# A helical minibinder against an ESAT-6-like protein

A lone tryptophan sits in the loop between the long helices of the target, an ESAT-6-like protein from unclassified Candidatus Epulonipiscium. It marks one end of an extended nonpolar surface bordered by charged residues. All structures and binding effects described here were calculated, and only experiments could confirm them.

Target sequence: MADLIQVTPEELRERANDVRKCRDRSDESMTNIASLIRGLNEIWTGEAQVAFENKLNSLQNKFVMFSEGMARYANAMDTAANELENTDRRLSNTINNFMV

Starting binder: DDDEVEELLEEAKEAEKDPDFSPKEKIKAIVKLLDALYNGLSKSIKKIKKKVKNSKTKKAAKELIKQMKEVEKALKELKKEVKKYL

The two are predicted to dock like this:
Amino acid sequence: MADLIQVTPEELRERANDVRKCRDRSDESMTNIASLIRGLNEIWTGEAQVAFENKLNSLQNKFVMFSEGMARYANAMDTAANELENTDRRLSNTINNFMV
Amino acid sequence: DDDEVEELLEEAKEAEKDPDFSPKEKIKAIVKLLDALYNGLSKSIKKIKKKVKNSKTKKAAKELIKQMKEVEKALKELKKEVKKYL
Repeated sequence: MADLIQVTPEELRERANDVRKCRDRSDESMTNIASLIRGLNEIWTGEAQVAFENKLNSLQNKFVMFSEGMARYANAMDTAANELENTDRRLSNTINNFMV
Repeated sequence: DDDEVEELLEEAKEAEKDPDFSPKEKIKAIVKLLDALYNGLSKSIKKIKKKVKNSKTKKAAKELIKQMKEVEKALKELKKEVKKYL
């Protein structure tokens, strides 16, 4: 099936880099959230502290998987860009051979 | 896609860092931050679904959306714990 007519390898690589920038910002945000919630430990003790820490650890673990998902998505965009370039080369070679 | 989330996070972080907030005001700020993150993820999932065209990136996008939904679940659970103390 044909993609968008106007998608180029360069555009895909640009989008991949945009995703990597978003990943960096998201990783920083999670670090800041964790710091904020752990700052509340001076307010709570005992069971309240444990409950917050457990939920925060769960969130942080899921966020790591999300961060890796962003990296894989960006890499898939780069791979798609390479495949488009390779398709162009094969078509160009086919035309040249036919005309020779 | 995460730009709205980052802006709201920076706003909440600056307010939360203010040392004059009471414990309940800090809890309310954290709840607003968690809501903003949840909403940002939901918007980003919709944007990714809209932009997916290539079959190779479609697999990676589906995996990313799955992980984003797991983060949404974890945000809801953390929000529930935090709200117990309001």

The binder's first helix lay along the target from Arg25 to Leu36, and its second met target Ile33, Ile37 and Leu40. Its third ran from target Glu83 past Tyr73 and Phe66 to Phe52 and Trp44. Each candidate was made from the best design so far, called the parent, and was carried forward only if it improved on it.

## 1. Positions 57 and 67

Asparagine in place of Thr57, with glutamate in place of Gln67, was predicted to diminish binding. In the parent's third helix, the threonine had met target Ala76 and Met77, and the glutamine target Met65 and Phe66. Greater polarity may have suited these nonpolar neighbours poorly, but the candidate could not be placed reliably.

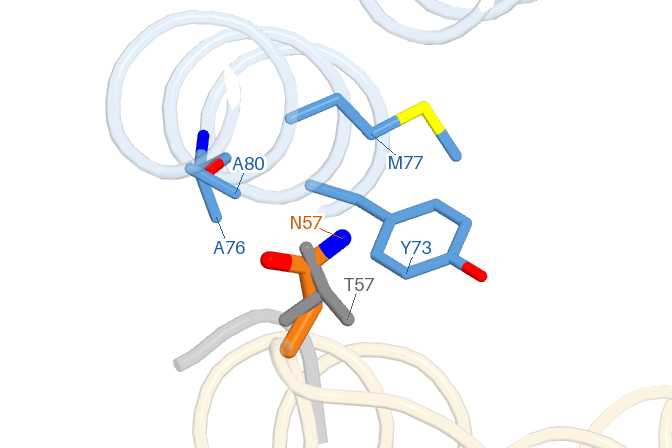
Asparagine in place of Thr57 near target Ala76 and Met77, with the old side chain gray, the new one orange and target residues blue. Here and below, any dashes link polar atoms that lie close in one sampled model; the description keeps to bonds found in a majority of the models.

## 2. Positions 67 and 85

Tyrosine in place of Gln67 and lysine in place of Tyr85 left computed binding about level. The new ring kept target Met65 and Phe66 and added Gly69, while the lysine retained target Trp44 but lost Ala48 and Phe52. Gain and loss may have cancelled.

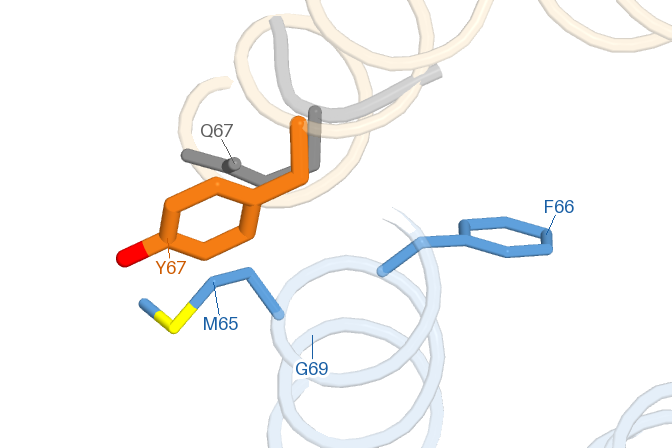
Tyrosine in place of Gln67, with target Met65, Phe66 and Gly69.

## 3. Positions 2 and 77

With valine in place of Asp2 and glutamine in place of Glu77, predicted binding hardly moved. Valine rested more fully against target Cys22. Glutamine stayed beside target Lys55 without the former salt bridge, suggesting that this charge pair was dispensable.

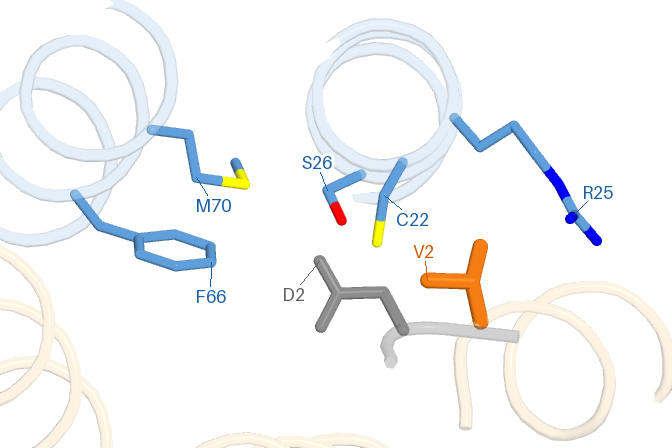
Valine in place of Asp2, with target Cys22, Arg25 and Ser26.

## 4. Positions 57 and 67

Alanine in place of Thr57 and isoleucine in place of Gln67 made a poorer predicted binder. Isoleucine preserved the contacts with target Met65 and Phe66, whereas alanine traded target Ala76 and Met77 for Tyr73. Loss of the threonine, shared with the first candidate, was a plausible but unisolated cause.

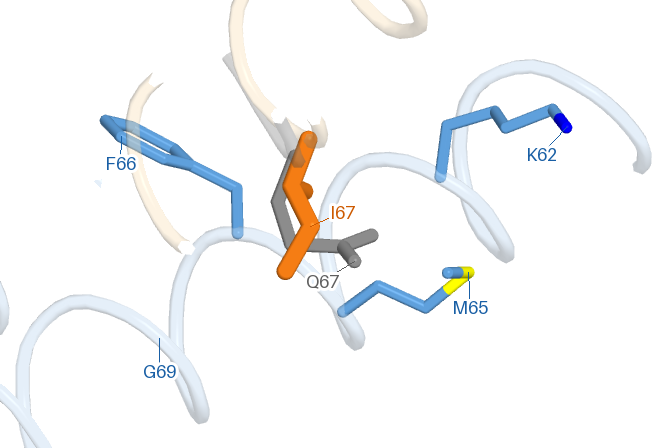
Isoleucine in place of Gln67, with target Met65 and Phe66.

## 5. Positions 54 and 81

Lysine in place of Asn54 and valine in place of Glu81 sent computed binding down. The loop asparagine had only grazed target Ala80, while the glutamate had lain against target Phe52 and Lys55. Valine may have lacked the necessary reach, though no dependable pose was available to show it.

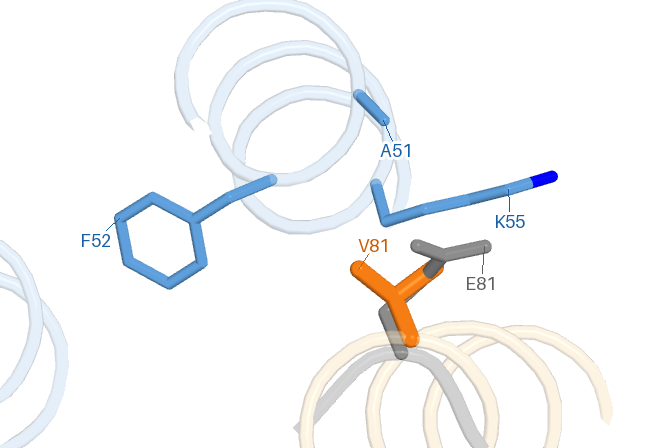
Valine in place of Glu81, with target Ala51, Phe52 and Lys55.

## 6. Positions 56 and 77

Glutamine in place of Lys56 and aspartate in place of Glu77 made little difference to predicted binding. Their respective salt bridges to target Glu83 and Lys55 both disappeared. Such pairs often contribute little at an interface's edge, where water competes for the charges.

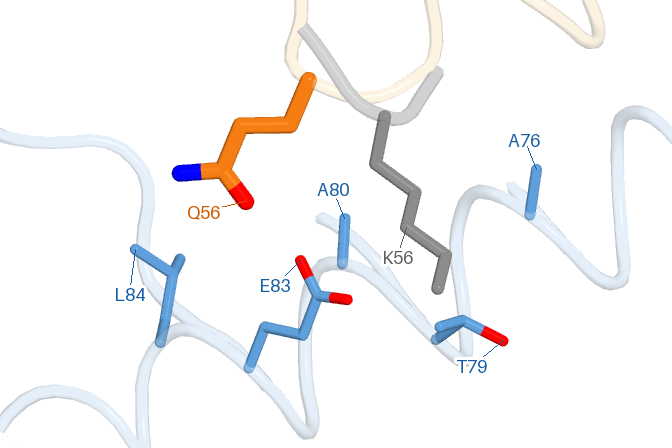
Glutamine in place of Lys56, with target Ala80 and Glu83.

## 7. Positions 82 and 85

Leucine in place of Val82 and glutamine in place of Tyr85 were predicted to boost binding, and both were carried forward. At the end of the third helix, leucine maintained contact with target Phe52, while glutamine kept only target Trp44. Nearby, binder Leu78 gained target Phe52 and Leu56, so the benefit may have come from a closer nonpolar fit across this region.

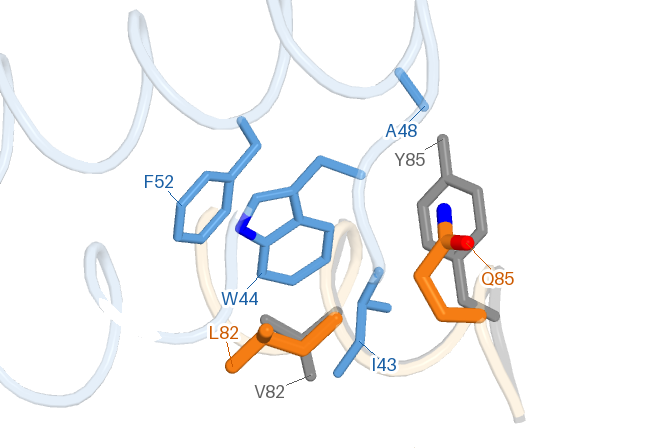
Leucine in place of Val82 and glutamine in place of Tyr85, with target Trp44 and Phe52.

## 8. Positions 30 and 71

Lysine in place of Ile30 and tyrosine in place of Val71 produced a far poorer predicted binder, with no trustworthy pose. The isoleucine had fitted against target Ile37 and Leu40, and the valine against target Lys62, Phe63 and Phe66. A buried charge, a crowded ring or both could have been responsible.

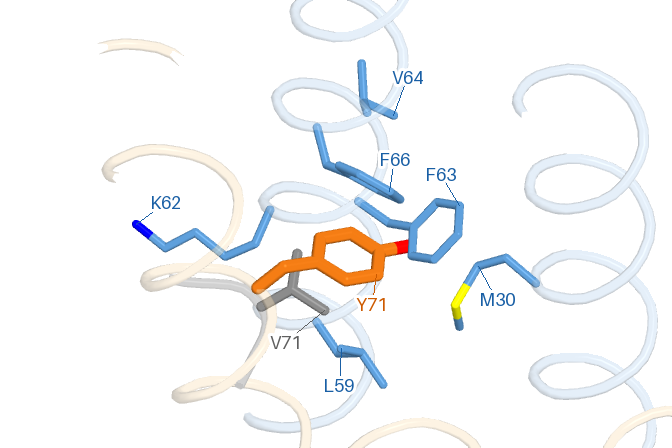
Tyrosine in place of Val71, overlaid on the parent's pose, with target Lys62, Phe63 and Phe66.

## 9. Positions 54 and 71

With lysine in place of Asn54 and isoleucine in place of Val71, computed binding went down. Lysine found no stable partner. Isoleucine kept valine's neighbours, but binder Leu41 lost target Phe66. The extra carbon may have disturbed a snug fit, although the lysine had also appeared in the weaker fifth candidate.

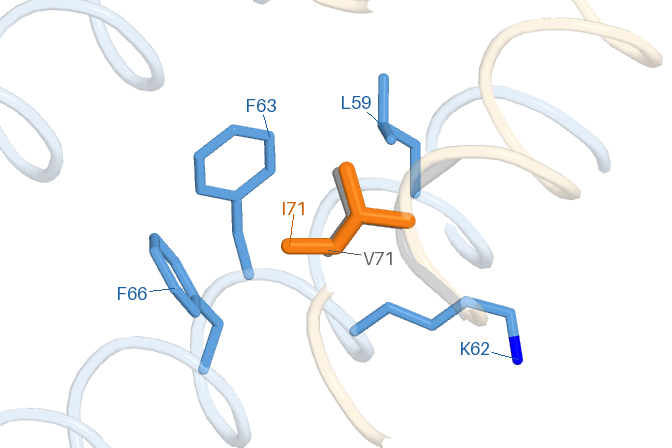
Isoleucine in place of Val71, with target Lys62, Phe63 and Phe66.

## 10. Positions 51 and 68

Leucine in place of Lys51 and glycine in place of Met68 left predicted binding essentially unchanged. Leucine removed a positive charge near target Arg15, while glycine gave up most of the contact with target Phe66. Relief of repulsion may have offset the lost packing.

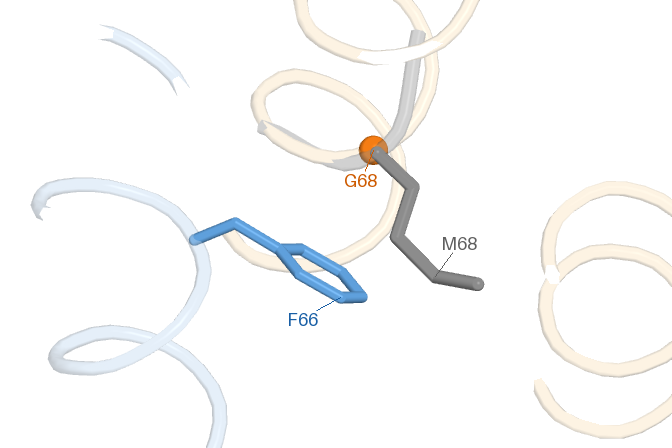
Glycine in place of Met68, with target Phe66.

## 11. Positions 70 and 78

Phenylalanine in place of Glu70 and alanine in place of Leu78 were predicted to diminish binding. The ring still touched target Lys62 but could not preserve the salt bridge. Leucine had spanned target Phe52, Lys55 and Leu56, whereas alanine merely brushed Phe52 and Leu59. Either loss could have mattered.

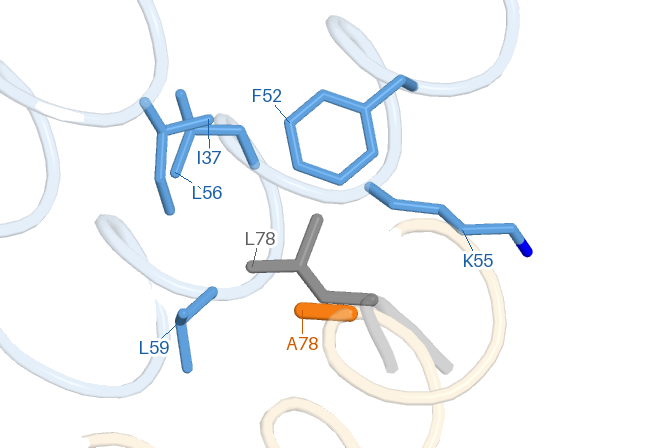
Alanine in place of Leu78, with target Phe52, Lys55 and Leu56.

## 12. Positions 26 and 75

Asparagine in place of Lys26 and glutamine in place of Leu75 gave a poorer predicted binder in a different pose. Position 26 moved from target Leu40 to Tyr73, and position 75 left target Leu59 to skim Cys22 and Phe66. Removing nonpolar surface may have made the original arrangement less favorable.

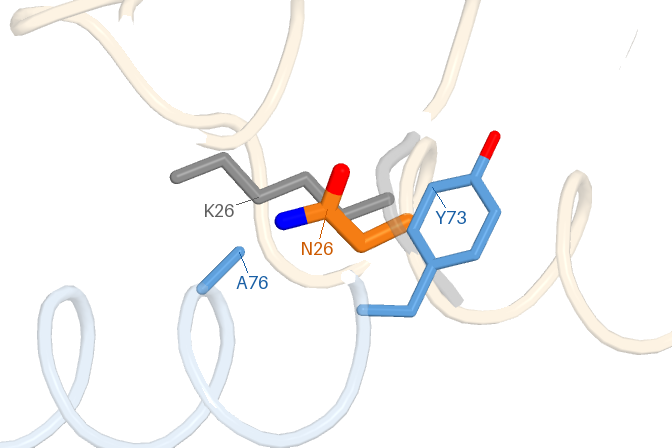
Asparagine in place of Lys26, with the parent overlaid on the new pose near target Tyr73 and Ala76.

## 13. Positions 52 and 60

With leucine in place of both Val52 and Ala60, computed binding stayed about the same, but the pose changed. Both positions had been near target Tyr73. Binder Leu52 now met target Leu40, Trp44 and Phe52, and binder Leu60 met target Gly39, Leu40 and Ile43. The result therefore said little about their original site.

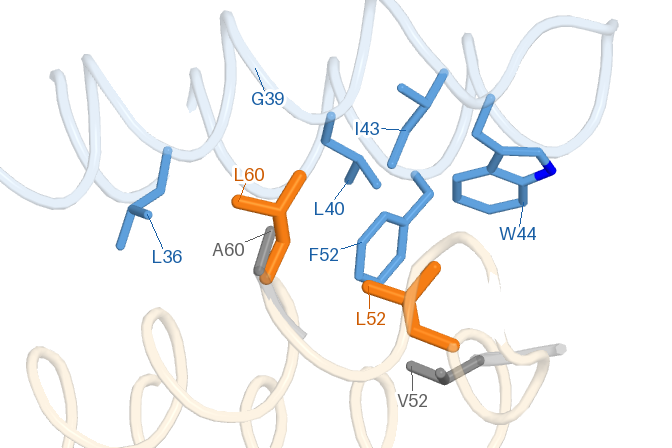
Leucines in place of Val52 and Ala60, with the parent overlaid on the new pose near target Leu40, Ile43 and Trp44.

## 14. Positions 2 and 67

Methionine in place of Asp2 and leucine in place of Gln67 made a far better predicted binder, which became the parent. Methionine settled against target Arg25 and Ser26, where aspartate had made little contact, and binder Asp3 gained a salt bridge to that arginine. Leucine offered target Met65 and Phe66 a wholly nonpolar partner. Neither substitution was isolated, and earlier candidates with nonpolar residues here had not improved, so shape may have mattered too.

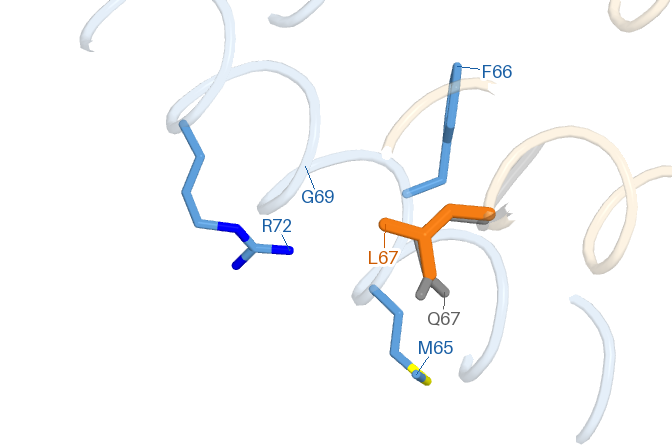
Leucine in place of Gln67, with target Met65, Phe66 and Gly69.

## 15. Positions 70 and 71

Lysine in place of Glu70 and alanine in place of Val71 drove computed binding sharply down. A like charge replaced the salt bridge to target Lys62, and alanine kept target Phe63 but lost Lys62 and Phe66. Binder Leu34 and Leu41 also shed contacts, suggesting that the disturbance reached the second helix.

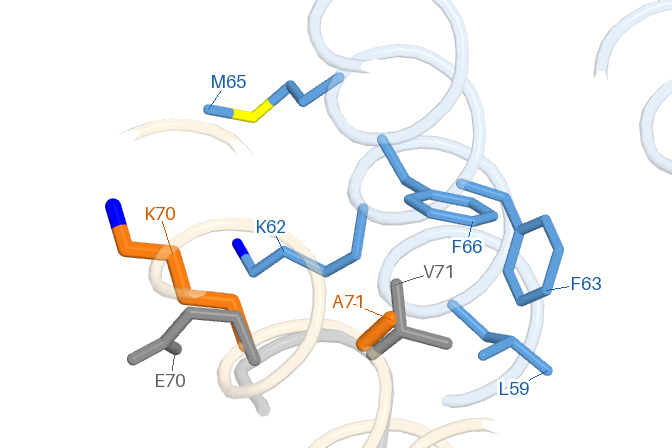
Lysine in place of Glu70 and alanine in place of Val71, with target Lys62, Phe63 and Phe66.

## 16. Positions 60 and 75

Tyrosine in place of both Ala60 and Leu75 yielded a comparable predicted binder. The first ring extended beyond target Tyr73 to Arg72 and Ala76, and the second engaged target Leu59 more fully. Contacts lost elsewhere, with target Ile43, Phe52 and Ala80, may have balanced these gains.

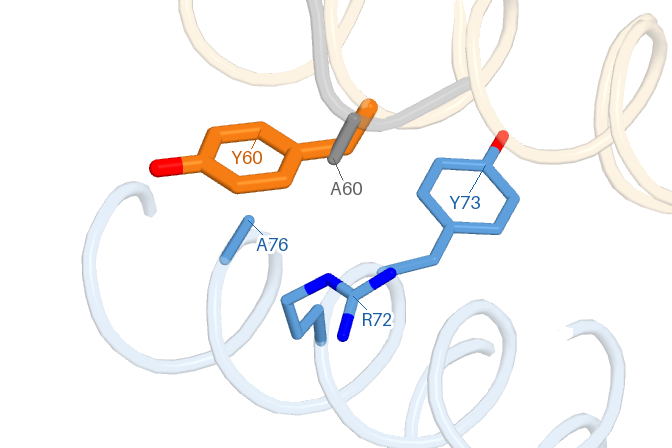
Tyrosine in place of Ala60, with target Arg72, Tyr73 and Ala76.

## 17. Positions 74 and 81

With glutamine in place of Ala74 and phenylalanine in place of Glu81, computed binding went up, and this candidate became the parent. Glutamine added target Ser58 while keeping Leu59 and Lys62. Where glutamate had met only target Lys55, phenylalanine also reached Trp44, Ala51 and Phe52. The ring plausibly joined an aromatic cluster as the earlier valine could not, though glutamine may have shared the credit.

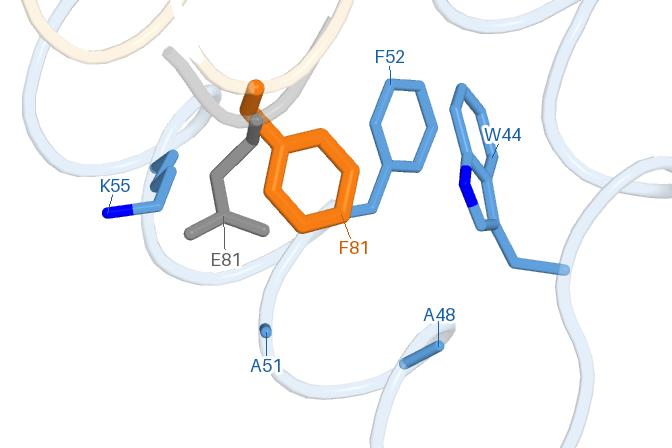
Phenylalanine in place of Glu81, with target Trp44, Ala51, Phe52 and Lys55.

## 18. Positions 34 and 44

Asparagine in place of Leu34 and threonine in place of Ser44, both in the second helix, were predicted to diminish binding. Asparagine kept faint contacts with target Ile33 and Ile37 but lost Leu59, while threonine engaged target Cys22 more closely. These small shifts did not explain the outcome, although an amide among nonpolar groups may have been costly.

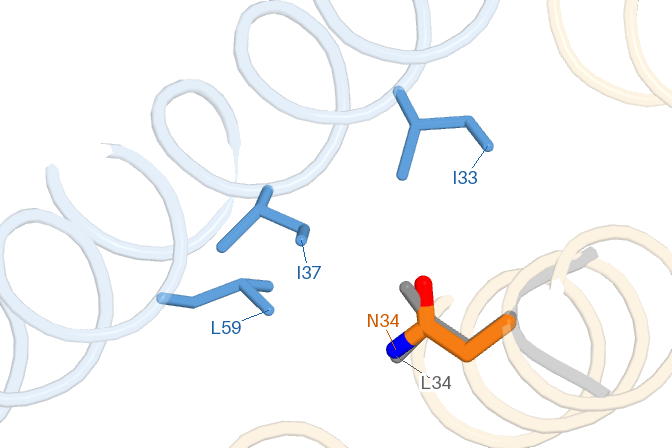
Asparagine in place of Leu34, with target Ile33, Ile37 and Leu59.

## The resulting design and the target's preferences

Candidate 17 was the best overall and a far better predicted binder than the start. It carried the substitutions to Met2, Leu67, Gln74, Phe81, Leu82 and Gln85.

Final sequence: DMDEVEELLEEAKEAEKDPDFSPKEKIKAIVKLLDALYNGLSKSIKKIKKKVKNSKTKKAAKELIKLMKEVEKQLKELKKFLKKQL

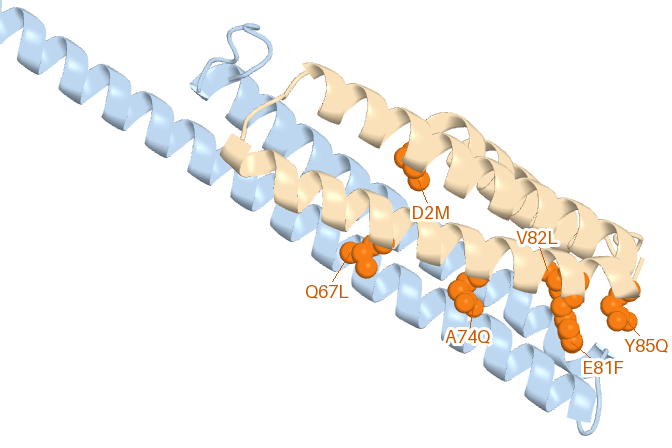
The final complex, with the target pale blue, the binder pale orange and side chains that differ from the start as orange spheres.

The predictions favored a long, closely fitted nonpolar face. Binder Ile30 lay against target Leu36, Ile37 and Leu40, while binder Leu64, Leu67 and Val71 gathered around target Phe66. Near target Trp44, the favored combination was an aromatic ring at binder position 81 and leucine at 82. Methionine at binder position 2 and glutamines at 74 and 85 also accompanied gains, and acidic binder residues at 3 and 70 complemented target Arg25 and Lys62.

Because substitutions came in pairs, each individual preference remained an inference. The predictions favored keeping binder Thr57, Glu70 and the size of Val71, whereas the salt bridges from positions 56 and 77 appeared expendable. They argued against polar or charged side chains at binder positions 30, 34 and 75, against lysine at 54, and against shortening Leu78.